# Mutating a minibinder against a DUF721 protein

The target is a DUF721 domain-containing protein from Betaproteobacteria.

Target sequence: MTPPPKQQAHTRPLSEALGANAMLGNLLERLRESEARLRCVRQVLPPAMRAHVRGGVLDEEGWNLLVPNSAVAAKLRQCLPLIEQVLLEDGWRRVALRVKVQAPER

Starting binder sequence: SLKEIIEEFLEKTKSMTYAEQERYALRLIEDLKPRLAEKEREGDEGEAEFIREILKGLRAFAREARERAIAEARAAN

The predicted pose of the binder on its target:
């Protein structure tokens, strides 16, 4: 029977200990990653589609790709295998791609 | 953008007192509430969920800043 490894085993839960600054930092990292992934994706999208696709929530299980209507969603879904390939080739870890229809701002 | 909002917040709070940090966080919370309501009304669940997470973080930040301001004042005695 060994004690749990929580003593001075150099676990650094900075985000957990104080919470808020690490929470906001984590959210910022997720937003930056979503934006960087989107830049990578746009390189393989048809030019007419690029302005219509936005990056959404990224978490450990998946990444939302946001589109204004179902017609763009259908086209984007046809591109998903290429999108997954280019993201992996650019060094991004694999996450599920979720296409979501959302009205544009206005 | 939400990224730029968080970036500015984290950068500017580096040079603030804890009382200023609390006040700034509370102001940003109030600025983001109408944007959340707008996104909820529009059905923009992706951005709305991010804004909710940001608000949760900002509320925790404001509480921690207040607690640290109190602790700092107490330690000065």
């Amino acid at each position: 029977m060994t004690p749990p490894p929580k003593q001075q085993a150099h676990t650094r839960p900075l985000s957990e200990a104080l919470g808020a600054n690490a929470m906001l930092g984590n959210l910022l990292e997720r937003l930056r990653e979503s934006e960087a992934r989107l830049r990578c994706v746009r390189q393989v999208l048809p030019p007419a589609m690029r302005a219509h696709v936005r990056g959404g929530v990224l978490d450990e299980e998946g990444w939302n790709l946001l589109v204004p209507n179902s017609a763009v969603a259908a086209k984007l879904r046809q591109c998903l295998p290429l999108i997954e390939q280019v993201l992996l080739e650019d060094g991004w870890r694999r996450v599920a791609l979720r296409v979501k229809v959302q009205a544009p701002e206005r | 953008s939400l990224k730029e909002i968080i970036e500015e917040f984290l950068e500017k709070t580096k040079s603030m007192t804890y009382a200023e940090q609390e006040r700034y966080a509370l102001r940003l919370i109030e600025d983001l509430k109408p944007r959340l309501a707008e996104k909820e009304r529009e059905g923009d669940e992706g951005e709305a969920e991010f804004i909710r997470e940001i608000l949760k973080g900002l509320r925790a930040f404001a509480r921690e800043a207040r607690e640290r301001a109190i602790a700092e004042a107490r330690a000065a005695n």

All structures here are modeled, so read every binding effect as a prediction, not a measurement.

## Round 1: Ile6→Leu

Ile6→Leu, in the binder's first helix, ranks better and gives the new parent sequence. Isoleucine rests against target Leu24, Leu27 and Leu28, while leucine keeps only the latter two. The binder also repositions, pairing its Arg35 with target Glu105, so the benefit may lie in the overall fit.

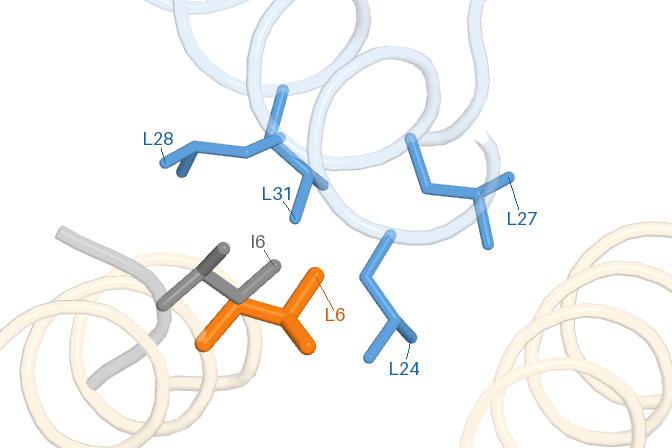
Ile6→Leu, with the old side chain in gray, the new in orange, and target Leu24, Leu27, Leu28 and Leu31 in blue. Each close-up shows one of several predicted models, with close polar atoms joined by dashes; the text follows the consensus of the predictions, so the two can differ.

## Round 2: Leu6→Phe and Lys39→Arg

Combining Leu6→Phe with Lys39→Arg in helix 2 ranks far worse. The ring adds target Leu24, but the binder moves, its Phe50 and Ile54 leaving target Leu27 and its Lys56 leaving target Met23. Arg39 loses lysine's faint contact with target Gln102. Crowding by the ring is plausible, though neither mutation is tested alone.

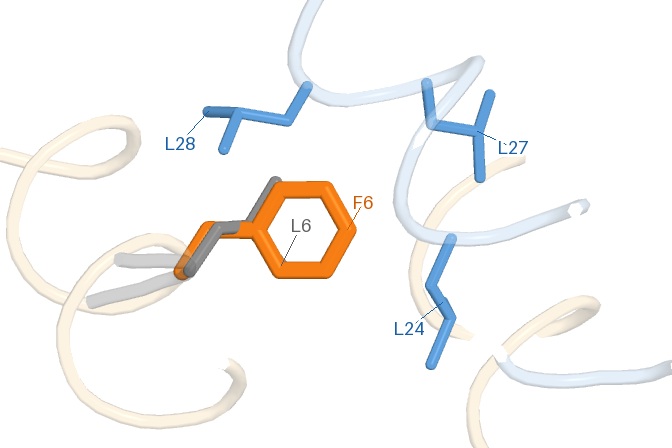
Leu6→Phe beside target Leu24, Leu27 and Leu28.

## Round 3: Arg27→Asp and Phe50→Gly

Together, Arg27→Asp in helix 2 and Phe50→Gly in helix 3 are expected to help, and both join the parent sequence. Binder position 27 holds no lasting contact either way. Phe50 lies against target Leu27, Arg30, Leu31 and Val57, whereas glycine only grazes Val57. The binder resettles, bringing its Leu6 to target Leu24 and its Asp44 to target Arg54, which may offset the lost ring. Neither mutation can be credited separately.

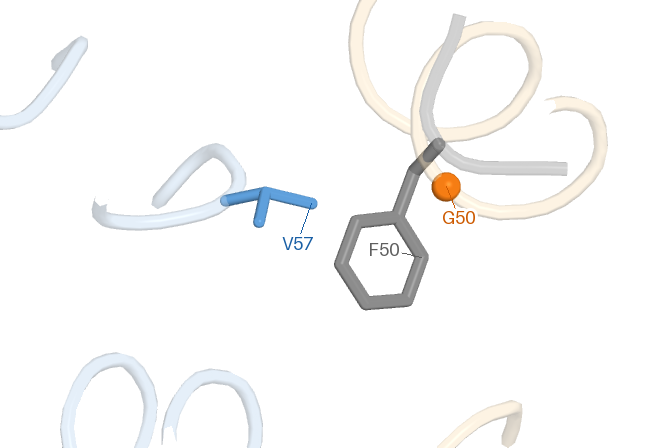
Phe50→Gly near target Val57.

## Round 4: Leu10→Ser

Leu10→Ser, in helix 1, is inferior by the score. Leucine covers target Leu24, which the small, polar serine leaves. As the binder shifts, its Leu6 also loses that leucine, suggesting that hydrophobic cover matters here.

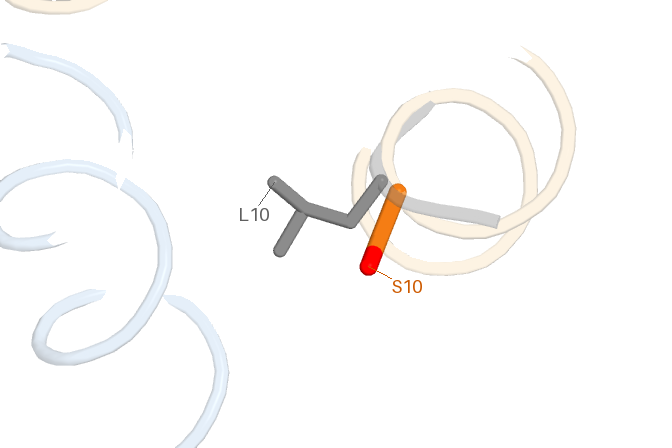
The binder's Leu10→Ser site.

## Round 5: Leu10→Tyr and Gly43→Asn

Pairing Leu10→Tyr with the loop mutation Gly43→Asn ranks worse. Tyrosine keeps target Leu24, reaches Leu28 and hydrogen-bonds to Asn21 and the Gly25 backbone. Asn43, like glycine, bonds to the target's Ala103 backbone. Binder Leu6 loses target Leu24, a possible cost, but the cause remains unclear.

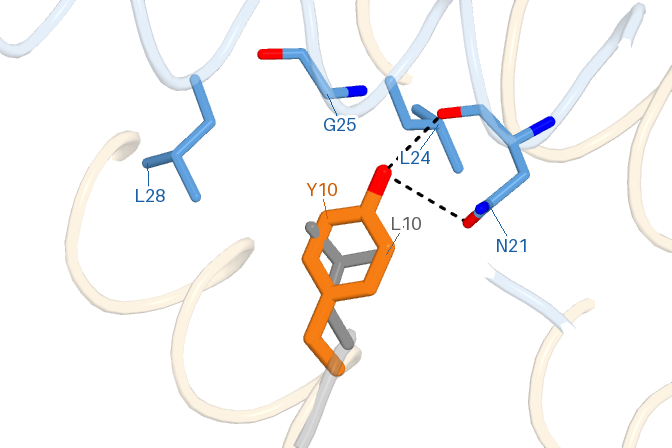
Leu10→Tyr among target Asn21, Leu24, Gly25 and Leu28.

## Round 6: Leu2→Trp

At the start of helix 1, Leu2→Trp is expected to hurt greatly. Both side chains merely brush target Leu31, and binder Glu42 gains contact with target Glu105. These contacts do not explain the drop.

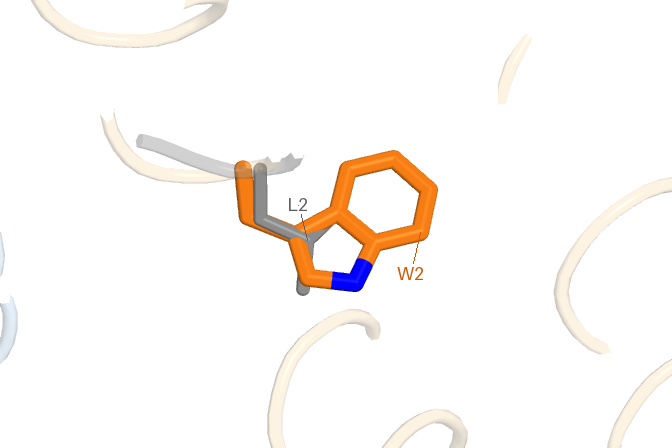
The binder's Leu2→Trp site.

## Round 7: Leu6→Tyr

Leu6→Tyr ranks far worse. Leucine nestles among target Leu24, Leu27 and Leu28, but the tyrosine variant cannot be placed reliably on the target. Read alongside round 2, this suggests that an aromatic ring is too bulky here.

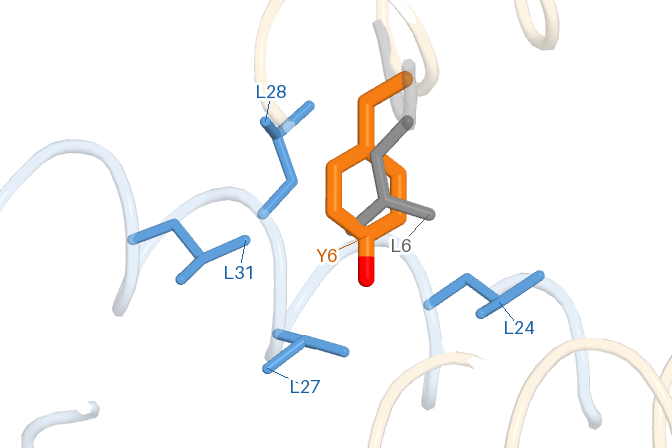
Leu6→Tyr overlaid on the parent's pose, with target Leu24, Leu27, Leu28 and Leu31.

## Round 8: Glu64→Phe

By the score, Glu64→Phe in helix 3 is far inferior. Glutamate touches target Gly19 and Ala20 and hydrogen-bonds to the Ala20 backbone. In a shifted arrangement, phenylalanine meets target Ala17 and Ala20, but its ring cannot make that bond, which probably contributes to the loss.

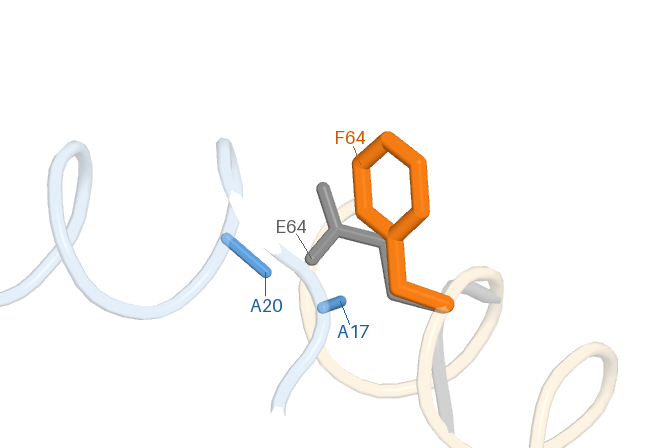
Glu64→Phe beside target Ala17 and Ala20.

## Round 9: Leu58→Asp

Leu58→Asp, in helix 3, ranks about the same and is not kept. Either residue only skims target Leu24, which may be why the interface tolerates a new charge.

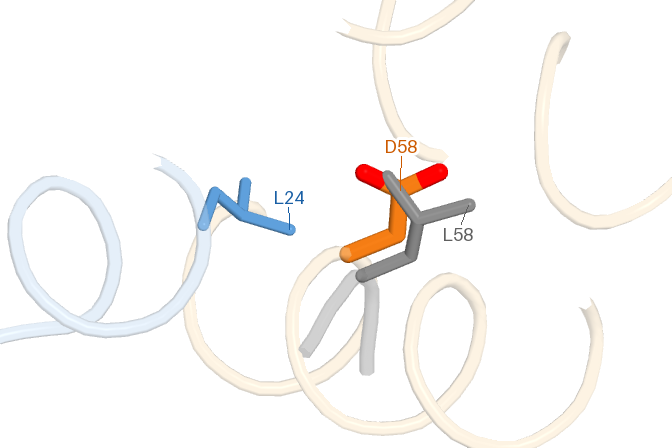
Leu58→Asp near target Leu24.

## Round 10: Glu53→Ile

The helix 3 mutation Glu53→Ile is expected to hurt. Isoleucine preserves contact with target Leu27 and adds Val57, but gives up glutamate's salt bridge to target Arg30. The charge pair appears to be worth more than the extra hydrophobic contact.

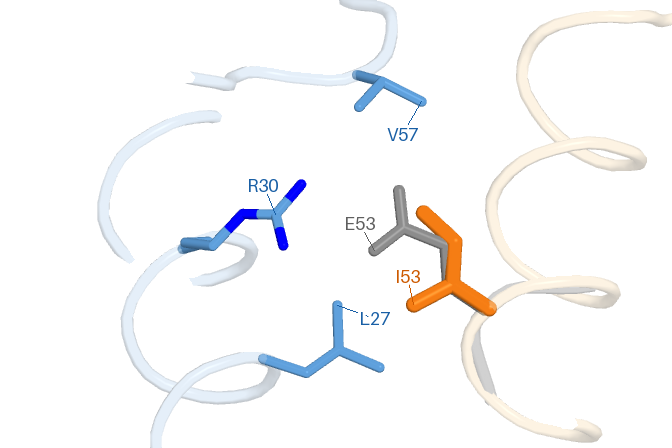
Glu53→Ile with target Leu27, Arg30 and Val57.

## Round 11: Leu6→Thr

Leu6→Thr is roughly neutral by the score, so leucine stays. Of target Leu24, Leu27 and Leu28, threonine retains only Leu28, while binder Lys3 trades target Leu28 for Leu31. Position 6 seems to accept a smaller side chain more readily than a larger one.

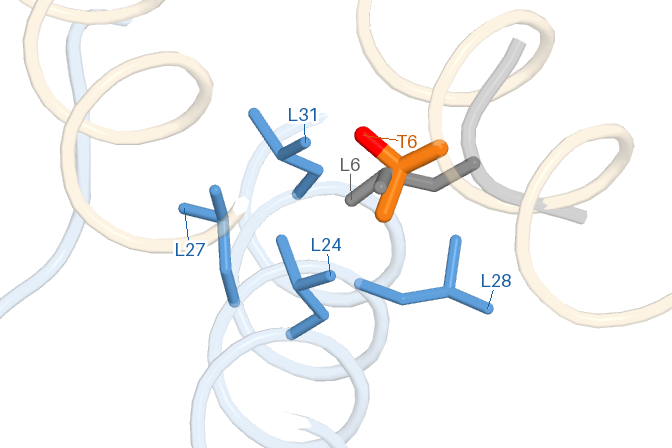
Leu6→Thr with target Leu24, Leu27, Leu28 and Leu31.

## Round 12: Glu7→Gln and Phe61→Tyr

With Glu7→Gln in helix 1 and Phe61→Tyr in helix 3, the design ranks worse. Glutamine turns a salt bridge with target Arg32 into a hydrogen bond. Tyrosine keeps target Ala20 and Leu24 and adds Leu18, while the binder shifts and its Glu64 no longer rests against target Ala20. Either mutation could be responsible.

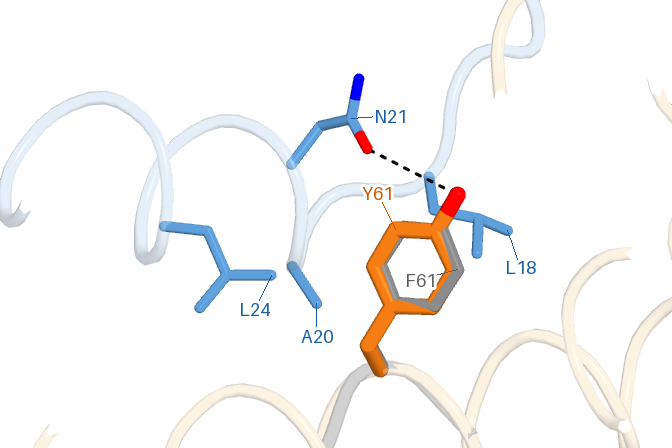
Phe61→Tyr among target Leu18, Ala20, Asn21 and Leu24.

## Round 13: Ile54→Arg

Ile54→Arg, in helix 3, is expected to hurt badly. Isoleucine sits against target Leu27, and with arginine no dependable binding arrangement emerges. A long, charged side chain probably suits this hydrophobic spot poorly.

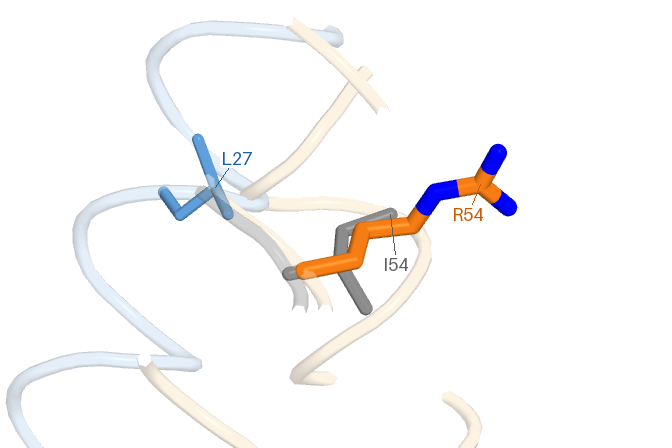
Ile54→Arg overlaid on the parent's pose, with target Leu27.

## Round 14: Phe61→Gly

Phe61→Gly ranks worse than the parent sequence. The ring covers target Ala20 and Leu24, whereas glycine scarcely reaches target Leu18 and Ala20. Losing that packing without a replacement is the likely cost.

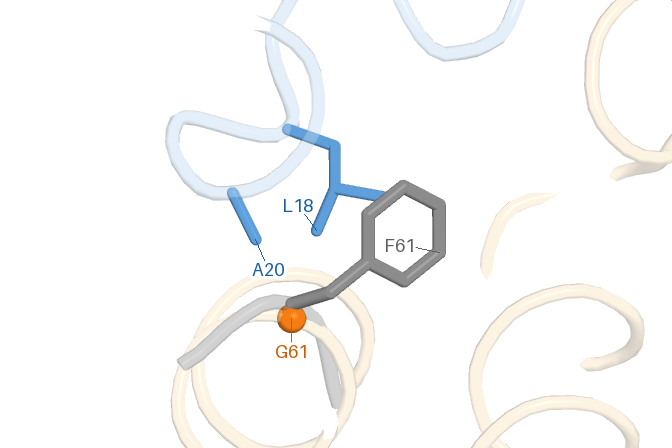
Phe61→Gly near target Leu18 and Ala20.

## Round 15: Gly46→Asp

Gly46→Asp, in helix 3, is superior by the score and enters the parent sequence. Glycine makes only glancing contact with target Leu66 and Gln102. Aspartate fits against the target's strands at Gly56, Val57 and Leu66, hydrogen-bonding to Asn64 and the Val57 backbone. These gains apparently outweigh the lost salt bridge between binder Asp44 and target Arg54.

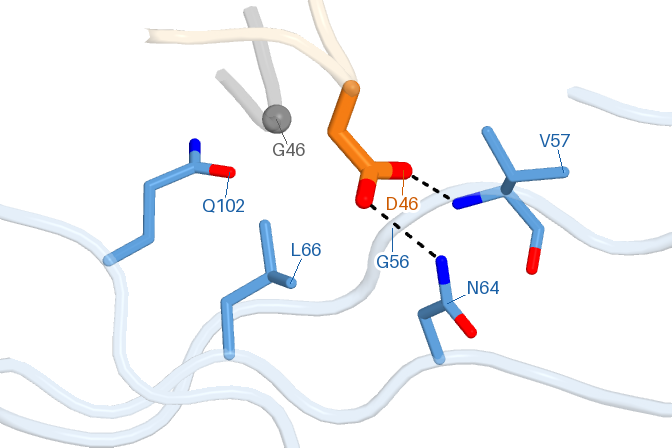
Gly46→Asp with target Gly56, Val57, Asn64, Leu66 and Gln102.

## Round 16: Leu6→Ile and Asp46→Glu

Leu6→Ile plus Asp46→Glu is expected to hurt. Isoleucine touches the same target leucines, and glutamate keeps aspartate's partners while adding a salt bridge to target Lys100, so the contacts offer no explanation. Round 1 also favors leucine over isoleucine, but glutamate's own effect is unknown.

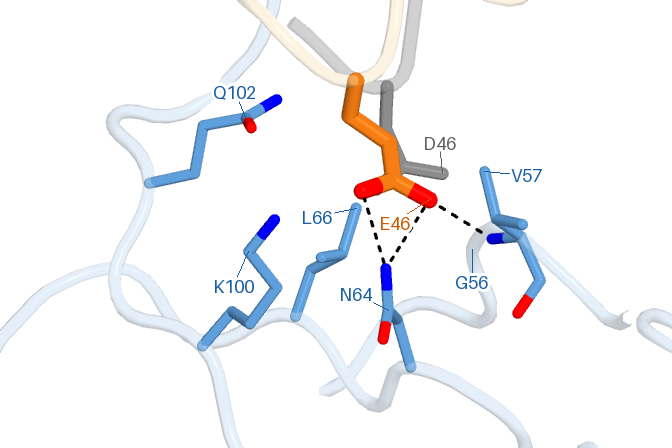
Asp46→Glu with target Val57, Asn64, Leu66 and Lys100.

## Round 17: Phe61→Asn

Phe61→Asn leaves the ranking essentially unchanged and is not carried forward. Asparagine exchanges the ring's contacts with target Ala20 and Leu24 for a hydrogen bond to target Asn21, and binder Met16 and Tyr18 reach target Ser15. The new interactions may compensate for the old.

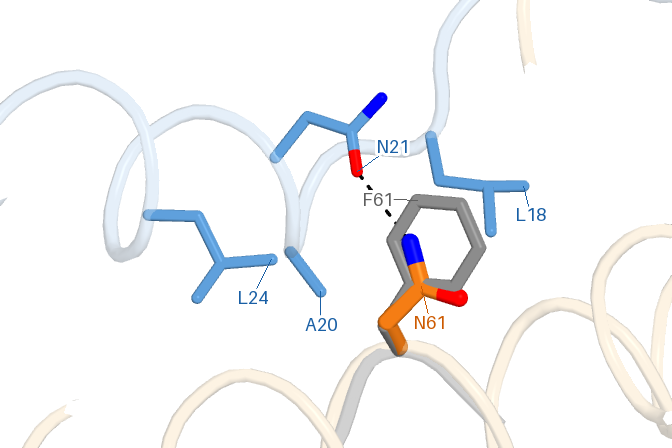
Phe61→Asn among target Leu18, Ala20, Asn21 and Leu24.

## Round 18: Asp46→Ala

The Asp46→Ala variant is inferior by the score. Alanine retains only target Leu66, losing the hydrogen bonds to Val57 and Asn64. Binder Asp44 regains target Arg54 without making up the difference, which again points to the value of those bonds.

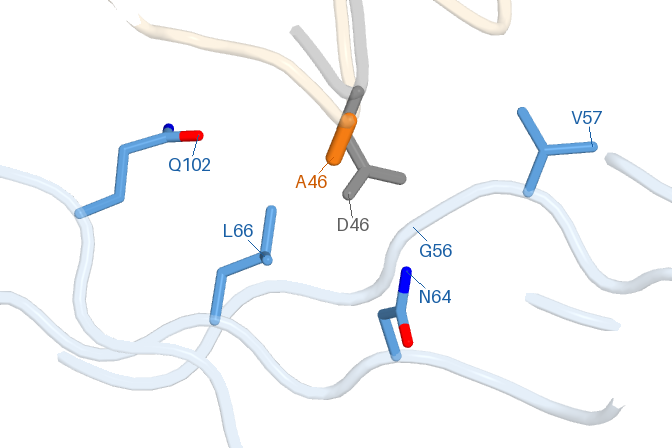
Asp46→Ala with target Gly56, Val57, Asn64 and Leu66.

## Round 19: Phe61→Met

Phe61→Met is expected to make little difference, and the parent sequence stands. Methionine keeps target Ala20 but loses Leu24, while binder Leu10 picks up target Leu28. An aromatic ring seems dispensable here.

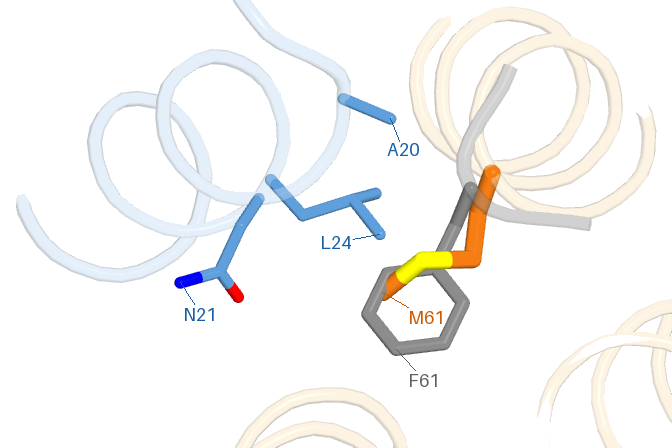
Phe61→Met beside target Ala20, Asn21 and Leu24.

## What the predictions favor

The best design comes from round 15 and carries Ile6→Leu, Arg27→Asp, Gly46→Asp and Phe50→Gly. It ranks far better than the start, and its interface is modeled with confidence.

Final binder sequence: SLKEILEEFLEKTKSMTYAEQERYALDLIEDLKPRLAEKEREGDEDEAEGIREILKGLRAFAREARERAIAEARAAN

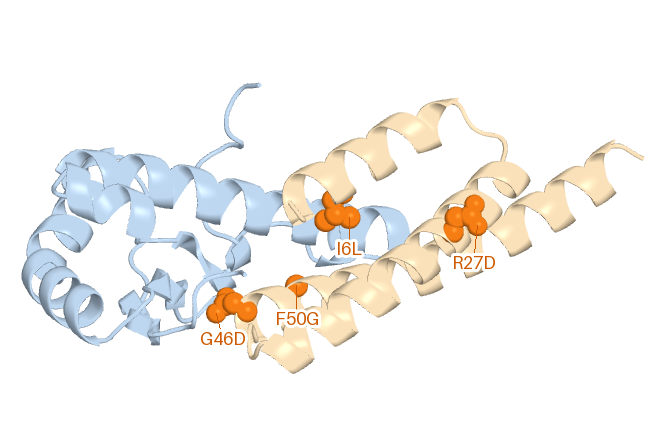
The final complex, with the target in pale blue, the binder in pale orange and side chains that differ from the start as orange spheres.

The predictions favor hydrophobic cover for the target's helical Leu24, Leu27 and Leu28, supplied by binder Leu6, Phe9, Leu10 and Ile54. Threonine is tolerated at binder position 6. Position 61 benefits from a side chain that engages the target, with phenylalanine, methionine and asparagine ranking alike.

Around this patch, they favor acidic binder residues with specific partners. Asp46 hydrogen-bonds to target Val57 and Asn64, Glu64 bonds to the target's Ala20 backbone, and Glu53 pairs with target Arg30. Binder Lys3 and Glu7 add salt bridges to target Glu35 and Arg32, though neither is tested alone. Binder Asp27 and Gly50 are supported only as a pair.

On the binder, the predictions argue against aromatic rings at position 6, tryptophan at 2, serine at 10, arginine at 54 and glycine at 61, and against trading the polar bonds at 46, 53 and 64 for nonpolar contact.